# Shaping a nanobody against an acyl carrier protein

The surface in question is a helix near the C terminus of an acyl carrier protein from Rhizobiaceae, together with the residues just before and after it. Small alanines lie along this helix, flanked by charged and polar side chains. The binder covering it is a 125-residue nanobody.

Target sequence: MTTDTLKTEIIRHIAEYSDANADDITGSSMVDDLGIHSLELAELVMELEEKYDIEIETDSVESWNSLKTVDDIVAAVRAMLTAKAM

Starting nanobody: QVQLVESGGGVVQTGDSLMLSCTVSGHTSSTDNYGWFRQTPRKQREFVAAIMQKIRITIYGNSVKGRFTVSRDNAKNMVYLRMNSLKPEDTAVYFCAVAKNPYEEVVDEDNYDYWGQGTQVTVSS

Numbering runs sequentially along each chain, without an antibody scheme. Every structure and every effect on binding here is a computational prediction, and none is measured.

At the start, the binder's CDR2 loop lies against the target's Ser66, Leu67 and the helix from Asp72 to Ala79, with binder Lys54 forming a salt bridge to Asp72. CDR3 runs along the helix from Asp71 to Thr82, and both it and the framework reach the target's Met86. Each variant changes the binder and is compared with the incumbent, the best design so far.

## R56G+A99L

Q: Could R56G+A99L boost the binder's affinity for the target?

A: No, it is predicted to reduce binding. In CDR2, Arg56 rests against the target's Ser66, whereas glycine makes a backbone hydrogen bond with the target's Asp59. Position 99 in CDR3 has no lasting contact as either residue. Elsewhere, contacts shift, and binder Tyr103 loses its hydrogen bond to Asp72. Neither change can be blamed alone.

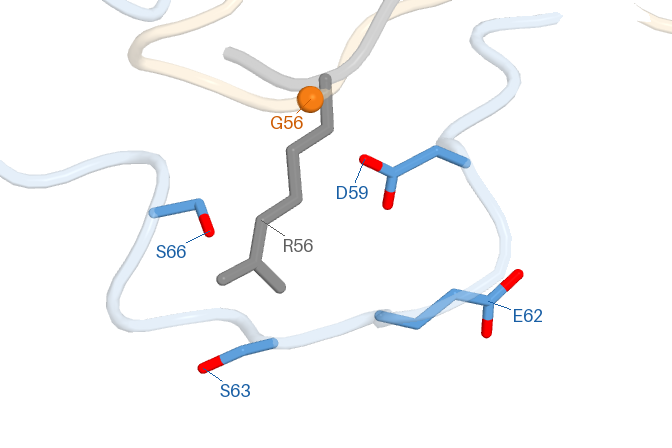
R56G near target Asp59 and Ser66, with the old side chain gray, the new one orange and target residues blue. In every panel, a dashed line is a polar contact in that particular model; some don't hold up in repeat predictions, and the text doesn't count them.

## Y103H

Q: If Y103H were adopted, would it be worth keeping?

A: Not especially; predicted binding barely changes. Tyr103 in CDR3 lies against the target's Asp71 and Asp72 and hydrogen-bonds to the latter. Histidine keeps that bond and the Asp71 contact, so a smaller polar ring seems to do much the same job.

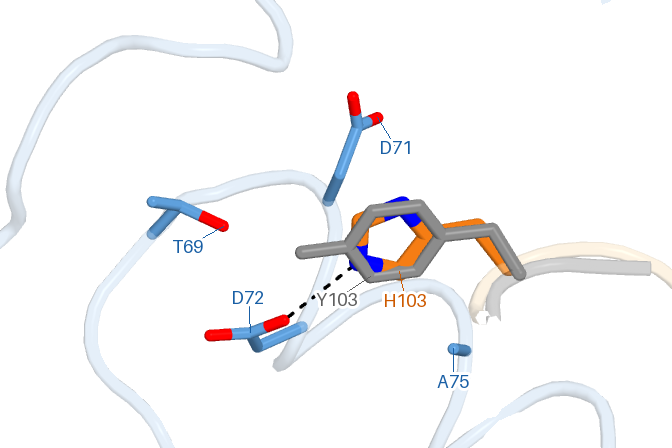
Y103H beside target Asp71 and Asp72.

## I59F+E105Y

Q: Should I expect I59F+E105Y to boost binding?

A: No, expect a steep decline in modelled binding. Ile59 in CDR2 sits on the target's Ala79, while Glu105 in CDR3 touches Arg78 and hydrogen-bonds to Thr82. With both replaced, the binder cannot be placed reliably. The rings may crowd the helix, though either could be responsible.

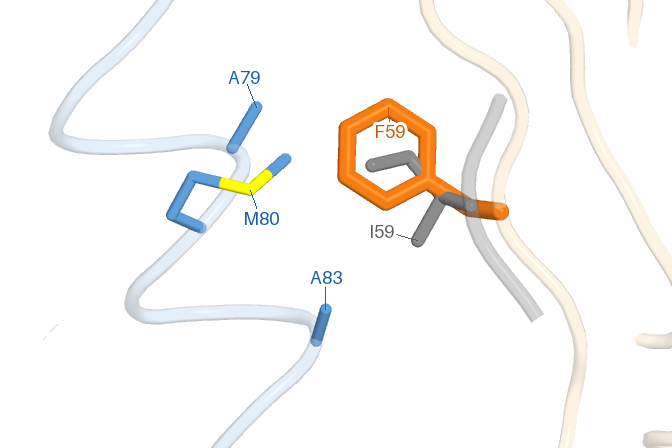
I59F with target Ala79, Met80 and Ala83.

## M52I+I55T

Q: Could M52I+I55T strengthen binding?

A: No, it likely weakens binding greatly. Both positions are in CDR2, where Met52 grazes the target's Ala75 and Ala79, and Ile55 covers Leu67, Asp72, Ala75 and Ala76. The variant has no dependable docked structure, so there are no new contacts to explain the loss or divide it between the changes.

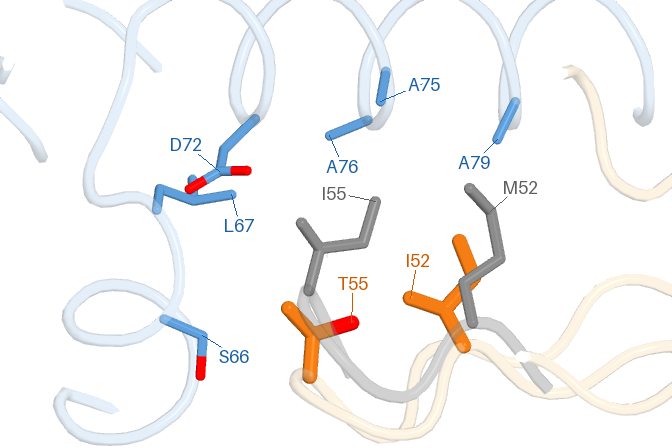
M52I+I55T, with the designs superimposed, near target Leu67, Asp72, Ala75 and Ala79.

## R56S

Q: Would R56S be worth keeping?

A: No, predicted binding declines with it. Serine hydrogen-bonds to the target's Ser66, which arginine simply leans against. In this design, the new bond apparently does not make up for losing the long, positive side chain.

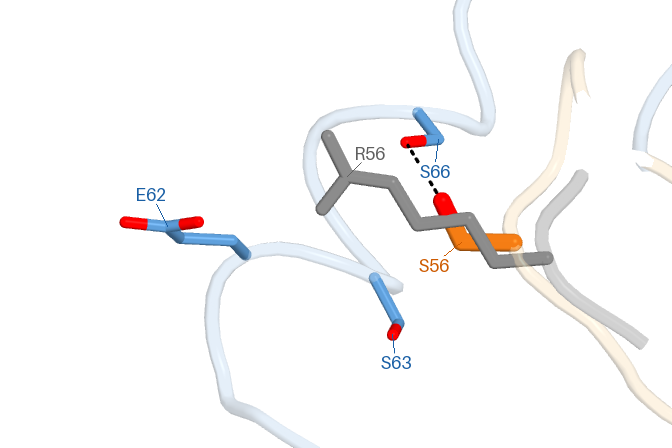
R56S near target Glu62, Ser63 and Ser66.

## M52S+A99Q

Q: Should I expect M52S+A99Q to help?

A: No, expect a large drop in computed binding. Met52 only brushes the target's Ala75 and Ala79, and Ala99 has no regular contact, yet the variant finds no convincing placement. The contacts do not explain this; one or both residues may support the shape of the binder's loops.

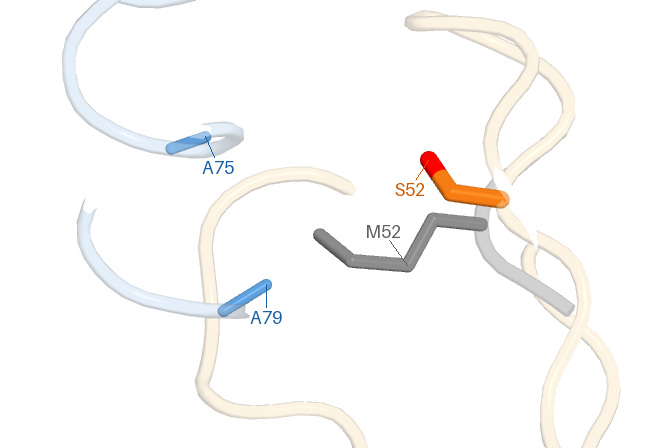
M52S opposite target Ala75 and Ala79.

## V106P

Q: Could V106P boost affinity?

A: Yes, it is predicted to boost binding. Val106 in CDR3 has no consistent contact, but proline settles against the target's Ala79. Its compact ring suits a small hydrophobic patch and may steady the loop. Binder Val107 also reaches Ala83, and binder Thr58 gains a backbone hydrogen bond with Glu57, although framework Asn62 stops resting on Met86. This variant becomes the incumbent.

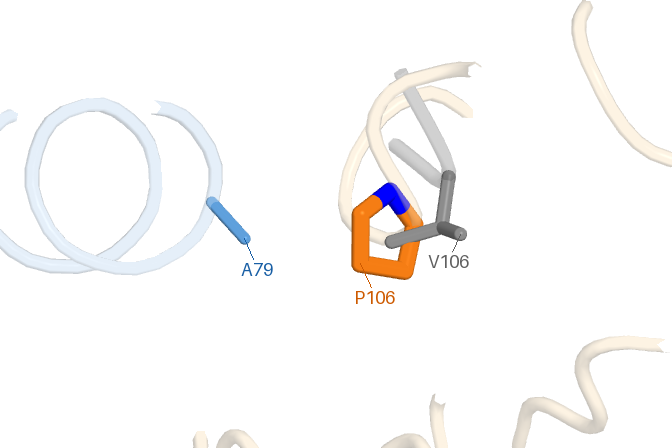
V106P beside target Ala79.

## E105N

Q: If E105N were adopted, would it be worth keeping?

A: Yes, modelled binding improves with it. Asparagine gives up glutamate's close fit against the target's Arg78 and Thr82 but preserves the hydrogen bond to Thr82. A short, neutral amide may supply that bond without adding negative charge near an acidic target. Binder Met52 also takes over the Ala75 contact from Ile55 and Tyr103. The incumbent now carries V106P+E105N.

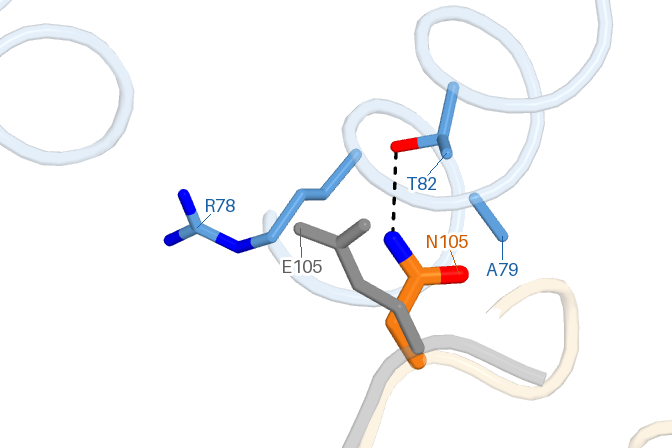
E105N with target Arg78, Ala79 and Thr82.

## M52Y

Q: Should I expect M52Y to boost binding?

A: No, expect little change in predicted binding. Tyrosine extends methionine's contact from the target's Ala75 to Ala79, and the framework gains contacts with Glu57 and Lys84. However, binder Tyr103 lets go of Asp71 and Asp72. The gains and losses seem to cancel, and Met52 stays.

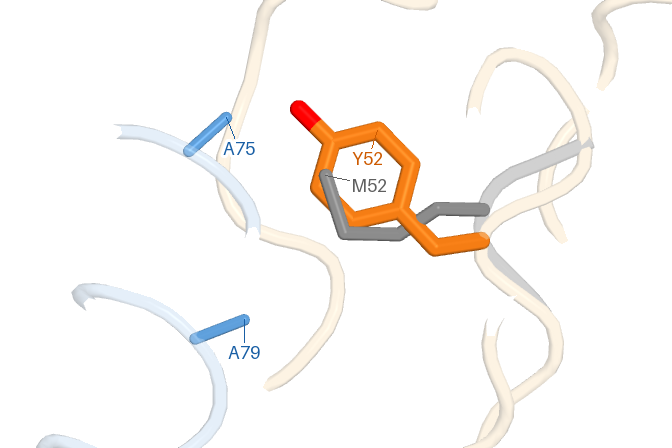
M52Y facing target Ala75 and Ala79.

## P106R

Q: Could P106R raise affinity?

A: No, it likely lowers affinity sharply. The proline that meets the target's Ala79 is gone, and no trustworthy complex emerges. A long, charged side chain is plausibly a poor match for this small nonpolar spot, especially near the target's positive Arg78.

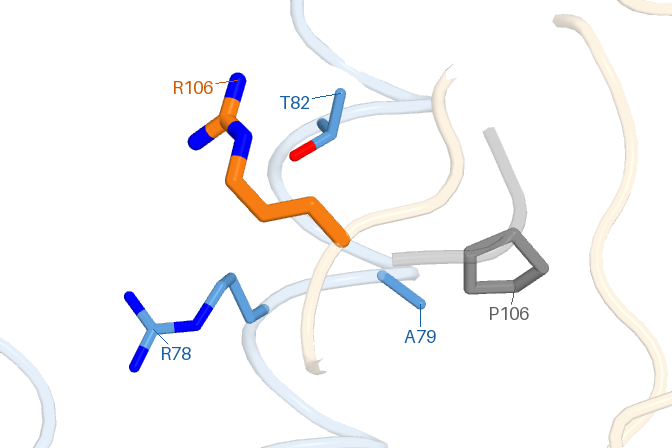
P106R, with the designs superimposed, near target Arg78, Ala79 and Thr82.

## I55L

Q: Would I55L be worth adopting?

A: Not especially; computed binding hardly moves. Leucine touches the same target residues as isoleucine, namely Leu67, Asp72 and Ala76, so the site seems indifferent to their branching. Framework Lys65 gains a salt bridge with Glu57, while binder Met52 leaves Ala75. The incumbent stands.

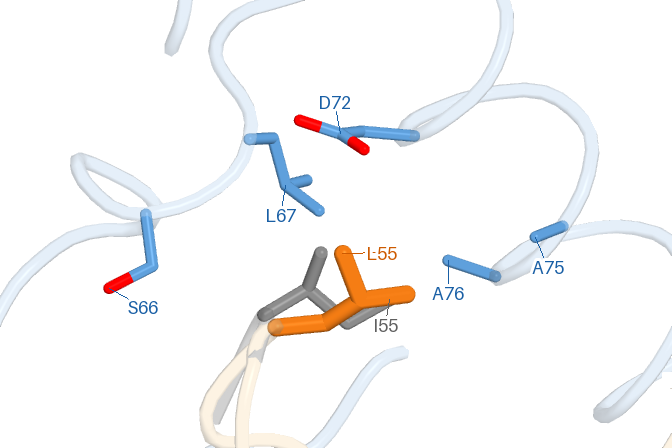
I55L among target Leu67, Asp72 and Ala76.

## I55T+T58I

Q: Should I expect I55T+T58I to boost binding?

A: Yes, a boost is predicted. Thr55 keeps the contacts with the target's Leu67 and Asp72 but no longer reaches Ala76. Also in CDR2, Ile58 retains the backbone hydrogen bond with the target's Glu57 and adds side-chain contact with the target's Thr58 and Asp59. Binder Asn62 bonds to the backbone of Ala83 and Val107 reaches Ala79, while Tyr103 loses its bond to Asp72.

Better coverage of the target's loop may explain the gain, but neither change is tested alone. The result does show that Thr55 can be tolerated, despite the earlier M52I+I55T outcome. Both changes join the incumbent.

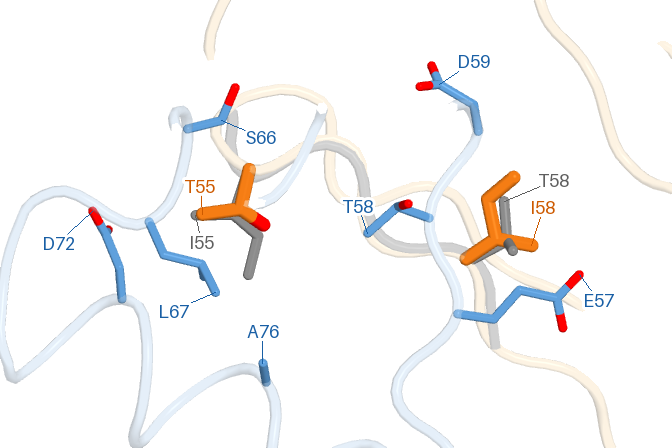
I55T+T58I with target Glu57, Thr58, Asp59, Leu67 and Asp72.

## Y103F

Q: Could Y103F strengthen binding?

A: No, binding likely stays level. Tyr103 now touches only the target's Asp71, and phenylalanine touches Asp72 as well. With the hydrogen bond already gone, the hydroxyl appears dispensable. The incumbent keeps its tyrosine.

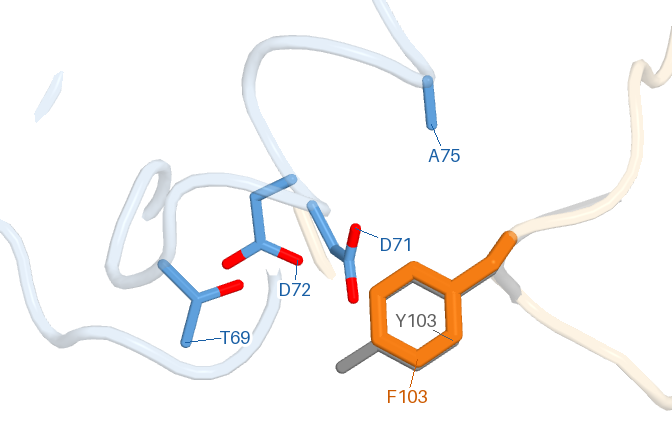
Y103F beside target Asp71 and Asp72.

## I57F

Q: If I57F were adopted, would it be worth keeping?

A: No, predicted binding falls heavily. Ile57 in CDR2 rests on the target's Ala76. Phenylalanine keeps that contact and reaches the target's Ile56, Thr58, Trp64 and Met80, so the wider contact does not explain the loss. The ring may be wedging between helix and loop where there is too little room.

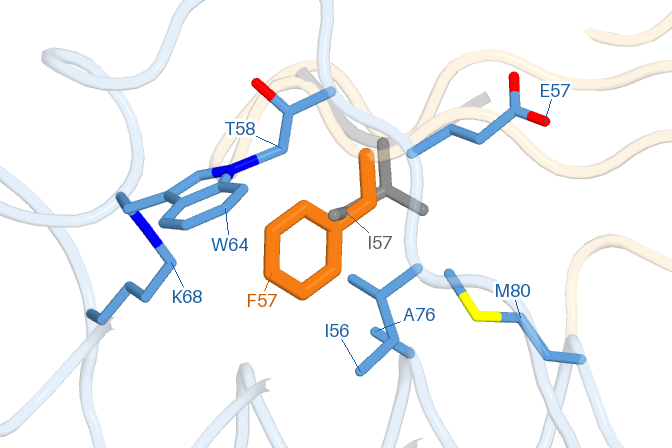
I57F among target Ile56, Thr58, Trp64, Ala76 and Met80.

## R56G

Q: Should I expect R56G alone to help?

A: No, expect about the same modelled binding. In this incumbent, Arg56 lies against the target's Asp59, forming both a salt bridge and a backbone hydrogen bond. Glycine keeps only the backbone bond, and framework Lys65 loses a salt bridge with the target's Glu55. The arginine side chain seems less important here than R56S suggests for the starting design. Arg56 stays.

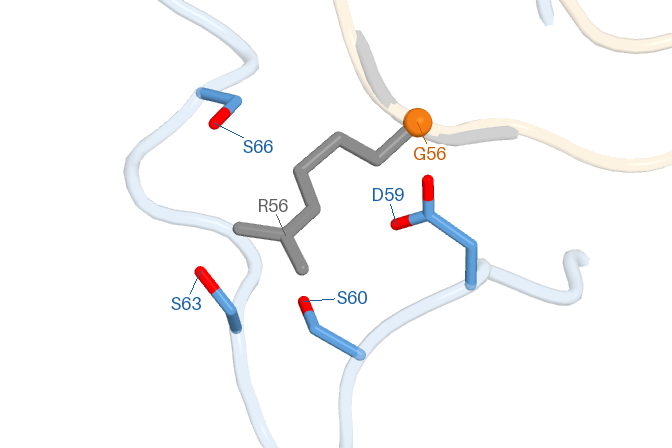
R56G near target Asp59, Ser63 and Ser66.

## R56L+I57F

Q: Could R56L+I57F boost affinity?

A: No, it is expected to reduce binding severely. Leu56 trades arginine's hold on the target's Asp59 for contact with Glu62. Phe57 spreads beyond Ala76 to the target's Ile56, Ser63 and Leu67. Since I57F fares very poorly alone, it may account for this result, and leucine offers no rescue.

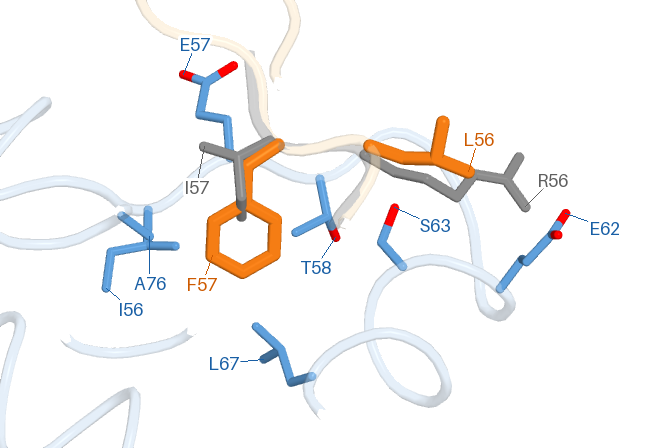
R56L+I57F with target Ile56, Glu62, Ser63, Leu67 and Ala76.

## T55I+I58R

Q: Would T55I+I58R be worth keeping?

A: No, computed binding declines with it. Ile55 regains the target's Ala76, and binder Tyr103 recovers its bond to Asp72. Arg58 keeps the Glu57 backbone bond and the Asp59 contact but misses the target's Thr58. Binder Arg56 also loses its backbone bond and close fit with Asp59, and Asn62 its bond to Ala83. A looser grip on the loop may outweigh the recovered contacts, though the two changes cannot be separated.

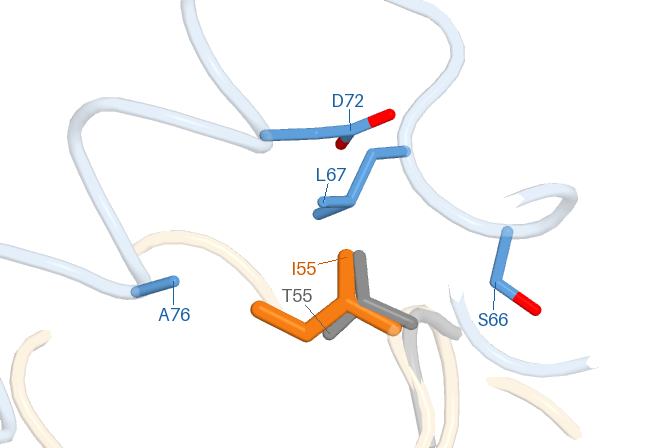
T55I near target Leu67, Asp72 and Ala76.

## I57Y+I58L

Q: Should I expect I57Y+I58L to boost binding?

A: No, expect a large decline in predicted binding. The binder docks differently. Tyr57 leaves the target's Ala76 for Ala42, Val45, Met46 and Trp64, and also touches and hydrogen-bonds to Thr58. Leu58 lacks the backbone bond with Glu57 and only skims Asp59. This fits the idea that a ring at binder position 57 is too bulky, although I58L may contribute.

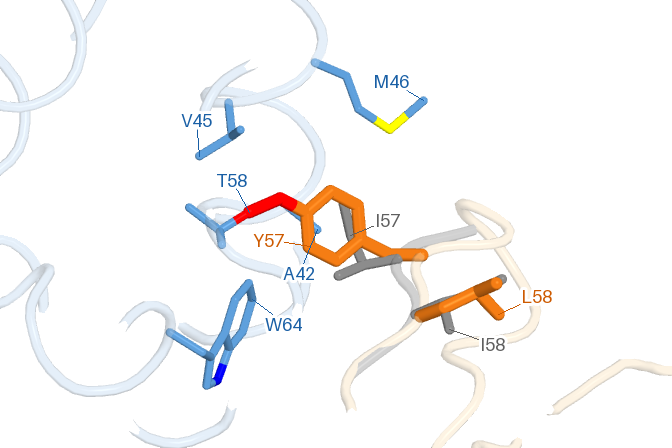
I57Y+I58L, with the designs superimposed, near target Ala42, Val45, Met46, Thr58 and Trp64.

## The best design

The overall best carries I55T+T58I+E105N+V106P. It is predicted to bind far better than the starting nanobody, and its interface is modelled with confidence.

Final nanobody: QVQLVESGGGVVQTGDSLMLSCTVSGHTSSTDNYGWFRQTPRKQREFVAAIMQKTRIIIYGNSVKGRFTVSRDNAKNMVYLRMNSLKPEDTAVYFCAVAKNPYENPVDEDNYDYWGQGTQVTVSS

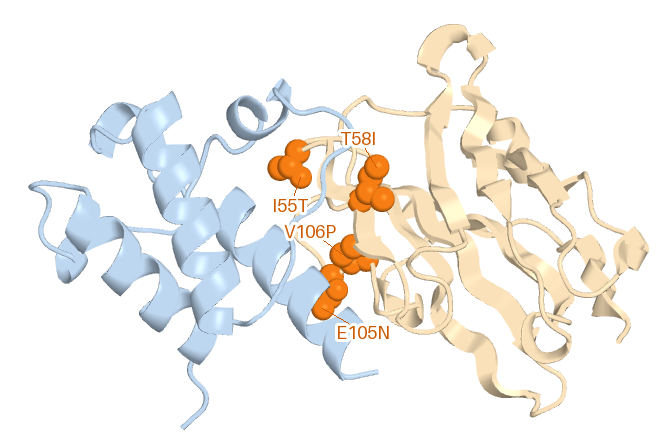
The final complex, with the target pale blue, the binder pale orange and side chains that differ from the start as orange spheres.

## What this target wants from a binder

The predictions favor compact nonpolar side chains along the target's alanine-rich helix. Binder Ile57 meets Ala76, Ile59 meets Ala79 and Met80, Pro106 meets Ala79, and Val107 spans Ala79, Thr82, Ala83 and Met86. Met52 covers Ala75, where tyrosine is also tolerated.

At the helix's polar edges, they favor a neutral asparagine at binder position 105 to hydrogen-bond with Thr82. Lys54 pairs with Asp72, though it is never varied. Position 103, beside Asp71, accepts tyrosine, histidine or phenylalanine in the designs tested.

On the target's loop from Glu57 to Asp59, the favored design makes backbone hydrogen bonds through binder positions 56 and 58, with Ile58 adding side-chain coverage. That isoleucine is favored in partnership with Thr55, which meets the target's Leu67 and Asp72. Arg56 adds a salt bridge, but glycine does about as well in the final design.

The predictions argue most clearly against an aromatic ring at binder position 57 and arginine at 106. Serine at 56 is unfavorable in the starting design. Phe59, Tyr105, Arg58, isoleucine or serine at 52, and larger residues at 99 deserve caution, though each appears only alongside another change. Throughout, touching more of the target does not guarantee better predicted binding.